Tuning a nanobody against a Pseudomonas DUF3828 domain-containing protein

Target sequence: MRLHKKVYQALCLSALGLVLLGCSDKASTPQATVKQLADWYLKNGFKEGYSALFNIDDAKPLFDPAIIRLLGQAEAERDRQIKAHPEDKPPFVDNMFITGFQDRVDRYRITDTHQWGEIAHSQLAWSTLGDSTFNDTKVLLRKTPEGWRITDIIYDENHPAHRLTEALKIDR

Starting nanobody (VHH) sequence: EVQLVESGGGQVETGGSLRLSCQASGSLSSLLLVAWFRQRPGKEREFVATIDSGLGLTTYGSSVKGRFTISRDNAKSTVYLQMNSLKPEDTAVYYCYALGFKGKSWGQGTQVTVSS

The site on this Pseudomonas protein centered on strands bearing Trp116, Ile119, His121, Lys138, Leu140, Arg142, Thr151 and Ile154. Beside them lay helical residues, including Ala66, Leu70 and Thr165, and a loop carrying Glu157 and Arg163. The starting nanobody set CDR1 against target Lys138 and Ile154, spread CDR2 from Ile119 to the helices, and reached His121 and Glu157 with CDR3. Its framework residues Phe37 and Phe47 rested on target Trp116 and Ile119, respectively.

All structures and binding outcomes here were computed, not measured. Residues are numbered sequentially along each chain, not by an antibody scheme. Each variant was made from the current lead, initially the starting nanobody, and compared with it.

1. Gly54His, in CDR2, was predicted to reduce binding sharply. Glycine had only grazed target Asp152, Arg163 and Thr165. Histidine packed against target Arg163 and Glu166 and hydrogen-bonded to the latter, while the binder's neighboring Leu55 lost target Ala66. The new contacts probably came at the cost of disturbing a loop that depended on glycine's small size or flexibility. The mutation was dropped.

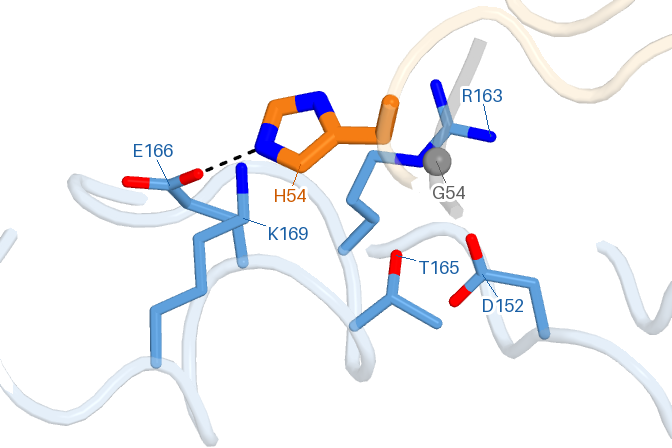
Gly54His, with the old residue in gray, the new side chain in orange and target residues, including Asp152, Arg163, Thr165 and Glu166, in blue. Dashes in these pictures mark polar contacts in a single prediction; the description keeps to bonds found in a majority of the models.

2. The Lys102Asn variant, altered in CDR3, was expected to bind about as well as the current lead. Lysine had formed a salt bridge with target Glu157, and asparagine replaced it with a hydrogen bond to the same residue. A neutral polar partner apparently served this carboxylate about as well as a positive one. With nothing gained, Lys102 stayed.

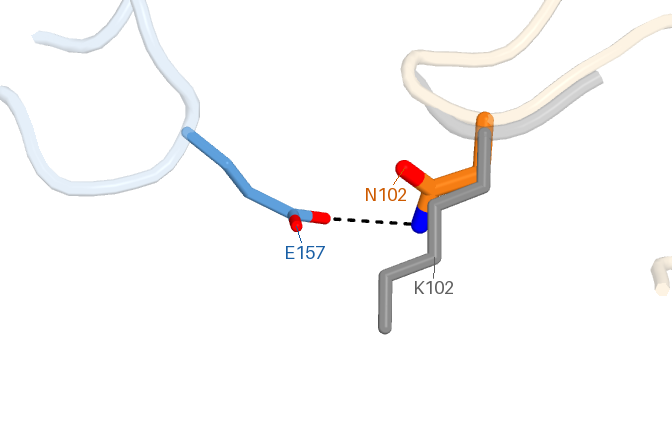
Lys102Asn beside target Glu157.

3. With Gly54Asp, predicted binding deteriorated severely. Where glycine had lightly touched target Asp152, Arg163 and Thr165, aspartate could not be placed with confidence, so its contacts were unknown. Repulsion from the target's nearby acidic residues may have contributed, but neutral histidine had also fared badly, pointing to the loss of glycine itself. The current lead was unchanged.

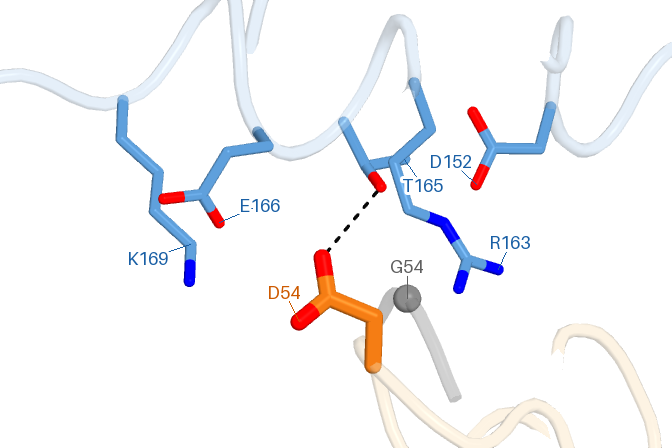
Gly54Asp near target Asp152, Arg163, Thr165 and Glu166.

4. Thr50Phe, in CDR2, lowered the predicted affinity. Both threonine and phenylalanine packed against target Ile119, so the larger side chain found no new partner. Meanwhile, the binder's Leu32 lost its contact with target Lys138. The ring may have shifted the way the nanobody sat on the strands, and Thr50 was retained.

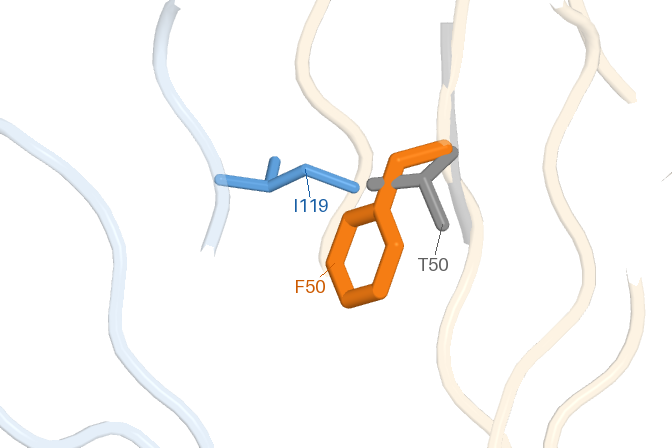
Thr50Phe next to target Ile119.

5. Modelling placed Leu55Phe, also in CDR2, far below the current lead. Leucine had rested on target Ala66 and Thr165, whereas phenylalanine lay against Ile67, Leu70 and Thr165. Elsewhere in the loop, Ser53 gained a hydrogen bond to target Arg163, but Thr58 lost its backbone hydrogen bond to target Arg142, and the binder's Asp52 came close to the like charge of target Asp152. Accommodating the ring seemed to have pushed CDR2 into a less favorable position. Leu55 was kept.

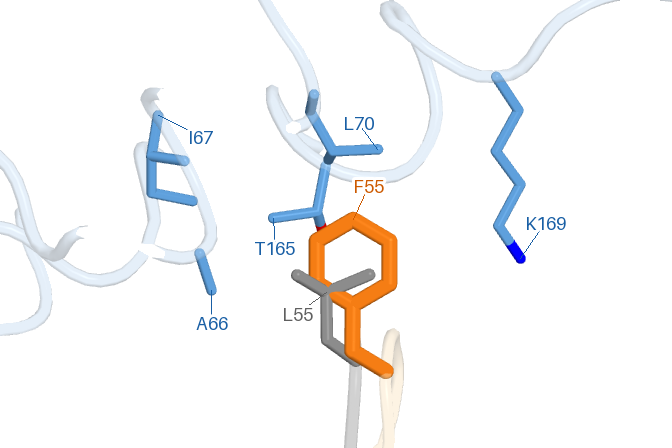
Leu55Phe among target Ala66, Ile67, Leu70 and Thr165.

6. Gly100Leu, in CDR3, was predicted to make the nanobody a much better binder. Glycine had made no consistent contact with the target, and leucine only brushed target Lys138. The binder's adjacent Phe101 gained packing against target Asp136, while its Leu55 lost target Ala66. These small changes did not account for so large an effect. One possibility is that leucine, which allows fewer backbone conformations than glycine, steadied CDR3 in a useful shape. This variant became the current lead, and Leu100 was carried forward.

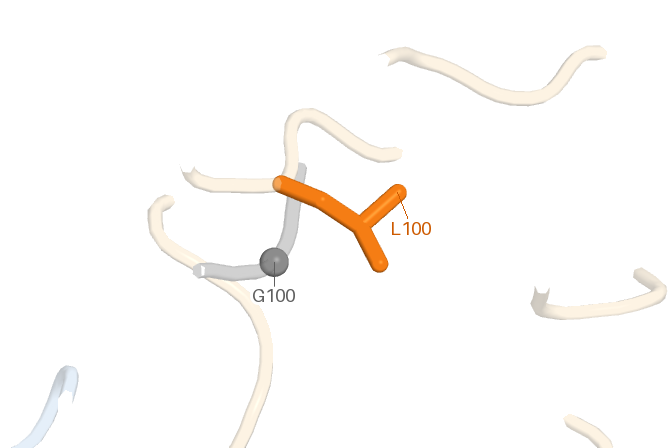
Gly100Leu, with no target residue close enough to be drawn.

7. The computed effect of Leu99Phe, in CDR3, was a large drop in binding. Leucine had packed against target His121, and phenylalanine extended this to Lys138 and Leu140. Other contacts appeared too, including a hydrogen bond from the binder's Ser53 to target Arg163. However, the binder's Leu32 lost target Lys138, and its Phe101 lost target Asp136. The ring probably intruded on a surface that Leu32 already covered well, so the mutation was set aside.

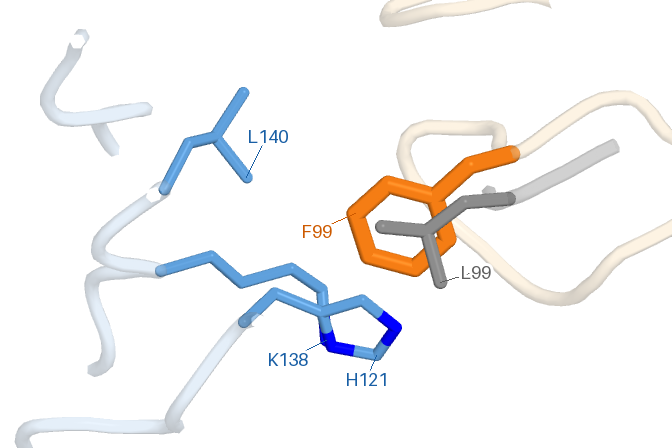
Leu99Phe with target His121, Lys138 and Leu140.

8. Versus the current lead, the CDR2 variant Thr59Val was predicted to be the weaker binder. Threonine had packed against target Ile119 and Arg142, and valine kept both while adding Glu118. The binder's Leu55 regained target Ala66, and its Phe101 lost target Asp136. The contacts gave no clear explanation, although exchanging a hydroxyl for a methyl group may have been unfavorable between charged target residues. Thr59 remained.

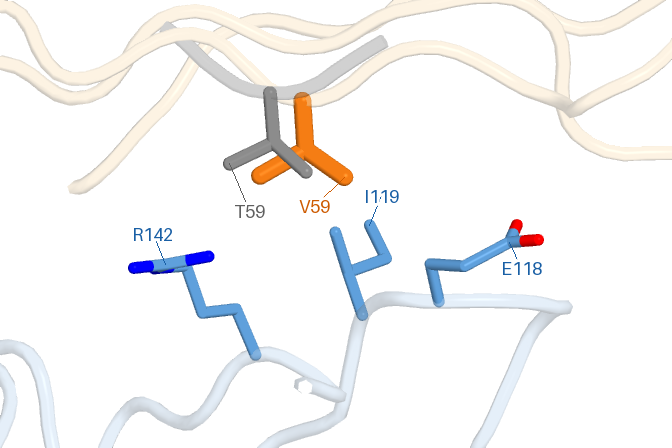
Thr59Val beside target Glu118, Ile119 and Arg142.

9. With Leu32Pro, in CDR1, modelled binding declined. Leucine had spanned target Lys138, Leu140 and Ile154. Proline kept only Ile154 of these and made a backbone hydrogen bond to target Arg163. In CDR3, Phe101 traded target Asp136 and Asp156 for His162, and Lys104 gained a hydrogen bond to target His114. Proline's short ring was probably unable to cover the patch that leucine had filled, and the variant was not taken further.

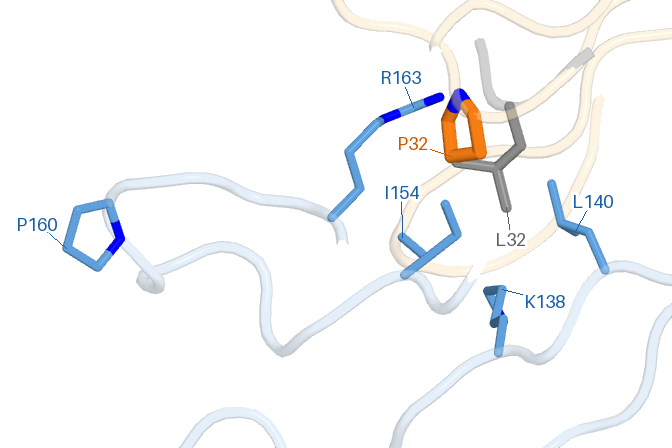
Leu32Pro with target Lys138, Leu140, Ile154 and Arg163.

10. Gly54Pro brought a steep fall in predicted affinity. Proline packed against target Arg163, in place of glycine's glancing contacts with Asp152, Arg163 and Thr165. Aromatic, acidic and cyclic replacements had now all fared much worse than glycine. Their shared outcome suggested that this spot had little room for a side chain, or needed a backbone geometry that glycine adopts most easily. Gly54 stayed.

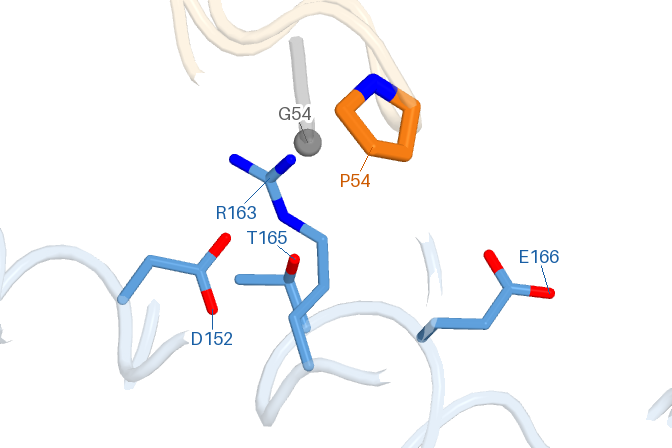
Gly54Pro near target Asp152, Arg163, Thr165 and Glu166.

11. The predictions put Phe101Lys, in CDR3, level with the current lead. Phenylalanine had lain across target Asp136, Thr137, Lys138, Ile154, Asp156 and Glu157, with a backbone hydrogen bond to Lys138. Lysine kept the Ile154 packing and hydrogen-bonded to the backbone of target Tyr155, while the binder's Leu55 regained target Ala66. A positive charge in these acidic surroundings may have offset the lost packing. The result also showed that contact with target Asp136 was dispensable in the model. Phe101 was retained.

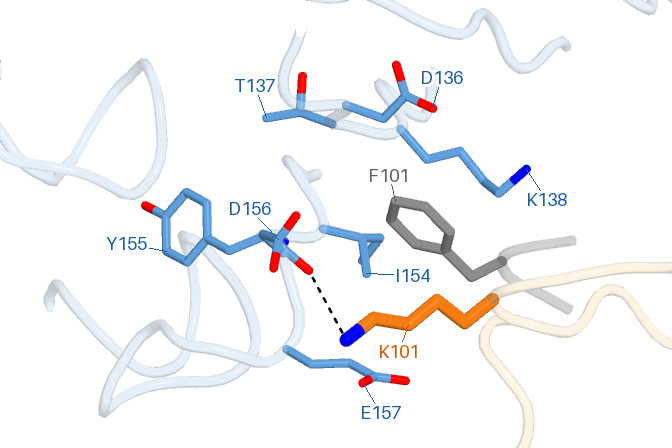
Phe101Lys among target Asp136, Lys138, Ile154, Tyr155, Asp156 and Glu157.

12. Leu55Asp was predicted to leave the nanobody a far poorer binder. In the current lead, leucine packed against target Leu70 and Thr165. The aspartate variant gave no reliable pose from which to read contacts. A carboxylate would be expected to suit this largely nonpolar helical patch badly. Together with the phenylalanine result, this suggested that both size and hydrophobicity mattered here, and Leu55 was kept.

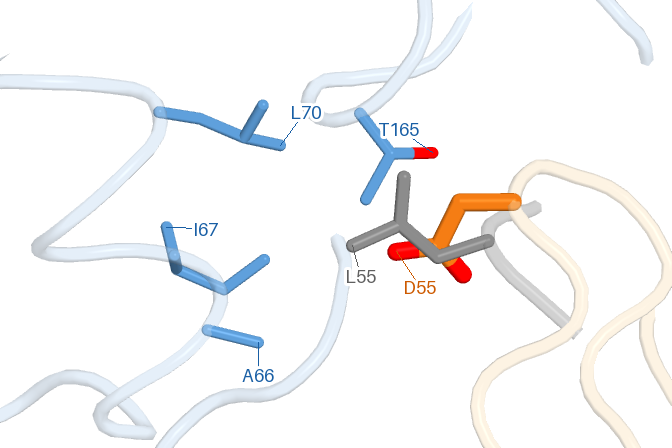
Leu55Asp near target Ala66, Ile67, Leu70 and Thr165.

13. Leu32Phe greatly reduced computed binding. Phenylalanine packed against target Ile154 and Arg163, giving up leucine's contacts with Lys138 and Leu140. The binder's Ser53 gained a hydrogen bond to target Arg163, and its Phe101 lost target Asp136. Like proline, phenylalanine failed to cover the same strand residues as leucine, in this case probably because it was too bulky to fit there. The current lead stood.

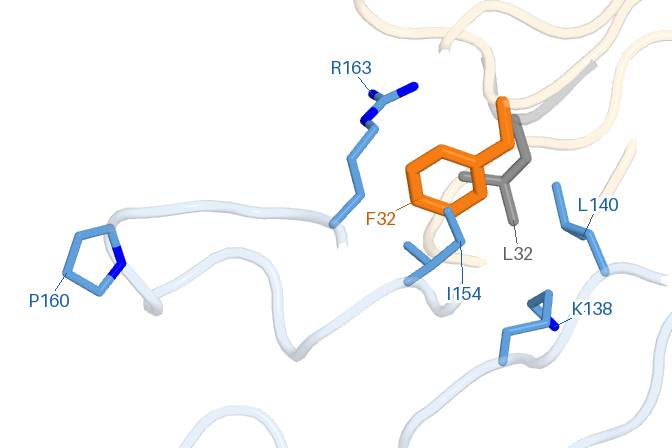
Leu32Phe with target Lys138, Leu140, Ile154 and Arg163.

14. The Leu32Ile variant was predicted to bind about as well as the current lead. Isoleucine preserved leucine's packing against target Lys138, Leu140 and Ile154 and made a backbone hydrogen bond to Arg163. The proline variant had formed that bond too, so the preserved packing was the likelier reason for the tolerance. A branched aliphatic side chain of this size seemed to fit best. Isoleucine offered no advantage, and Leu32 stayed.

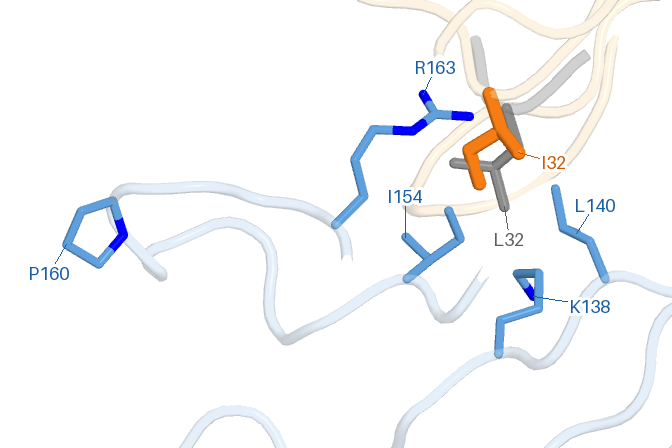
Leu32Ile with target Lys138, Leu140, Ile154 and Arg163.

15. With Asp52Glu, in CDR2, predicted binding improved. Aspartate had made only faint contact with target Thr151. Glutamate packed against target Leu140 and Thr151 and formed a hydrogen bond with the threonine. Because the charge was unchanged, the gain probably came from reach: the extra methylene added packing surface and brought the carboxylate to a partner. The variant became the current lead.

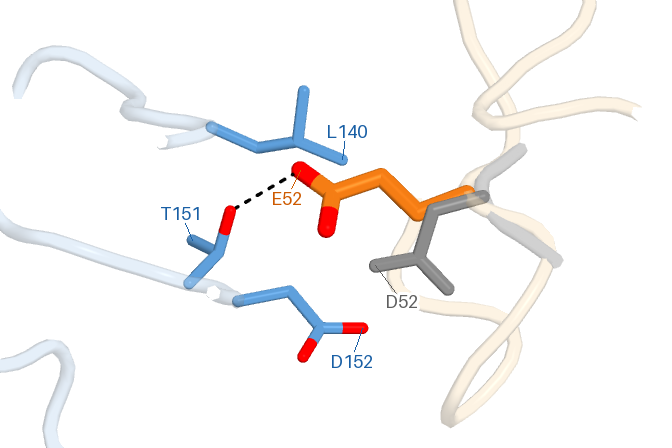
Asp52Glu beside target Leu140, Thr151 and Asp152.

The best design overall was Asp52Glu/Gly100Leu. It had a confidently modelled interface and was predicted to bind far better than the starting nanobody.

Final sequence: EVQLVESGGGQVETGGSLRLSCQASGSLSSLLLVAWFRQRPGKEREFVATIESGLGLTTYGSSVKGRFTISRDNAKSTVYLQMNSLKPEDTAVYYCYALLFKGKSWGQGTQVTVSS

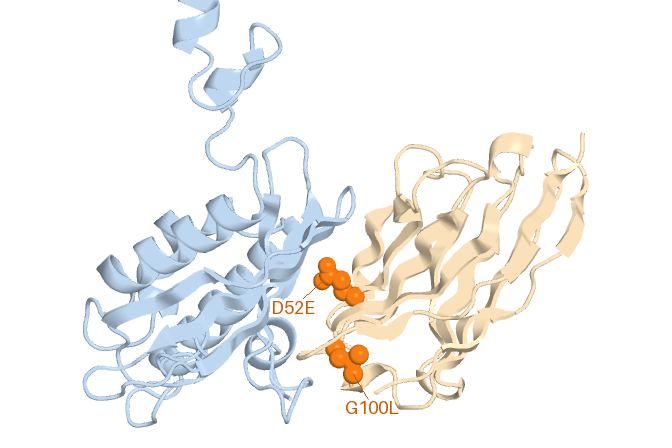
The whole final complex, with the target in pale blue, the nanobody in pale orange and the side chains of Glu52 and Leu100 as orange spheres.

Against this target, the predictions favor medium-sized aliphatic side chains at the main packing positions: leucine or isoleucine at binder position 32 for target Lys138 and Ile154, Leu55 for target Leu70 and Thr165, and Leu99 for target His121. They favor threonine at binder positions 50 and 59 around target Ile119, and Glu52 to reach target Leu140 and Thr151. Glycine is preferred at position 54, whereas leucine is much preferred over glycine at 100, perhaps for the sake of loop shape. Positions 101 and 102 are more forgiving, accepting phenylalanine or lysine and lysine or asparagine, respectively.

The final model also uses the binder's Phe37, Phe47 and Trp106 on target Trp116, its Leu57 on target Ala66 and Thr151, and backbone hydrogen bonds from its Leu31 and Thr58 to target Arg163 and Arg142, though none of these positions was varied. The predictions argue against phenylalanine at binder positions 32, 50, 55 and 99, proline at 32, aspartate at 55, valine at 59 and replacing Gly54. Above all, they favor side chains that fit without displacing their neighbors, since extra contacts alone often accompanied weaker predicted binding.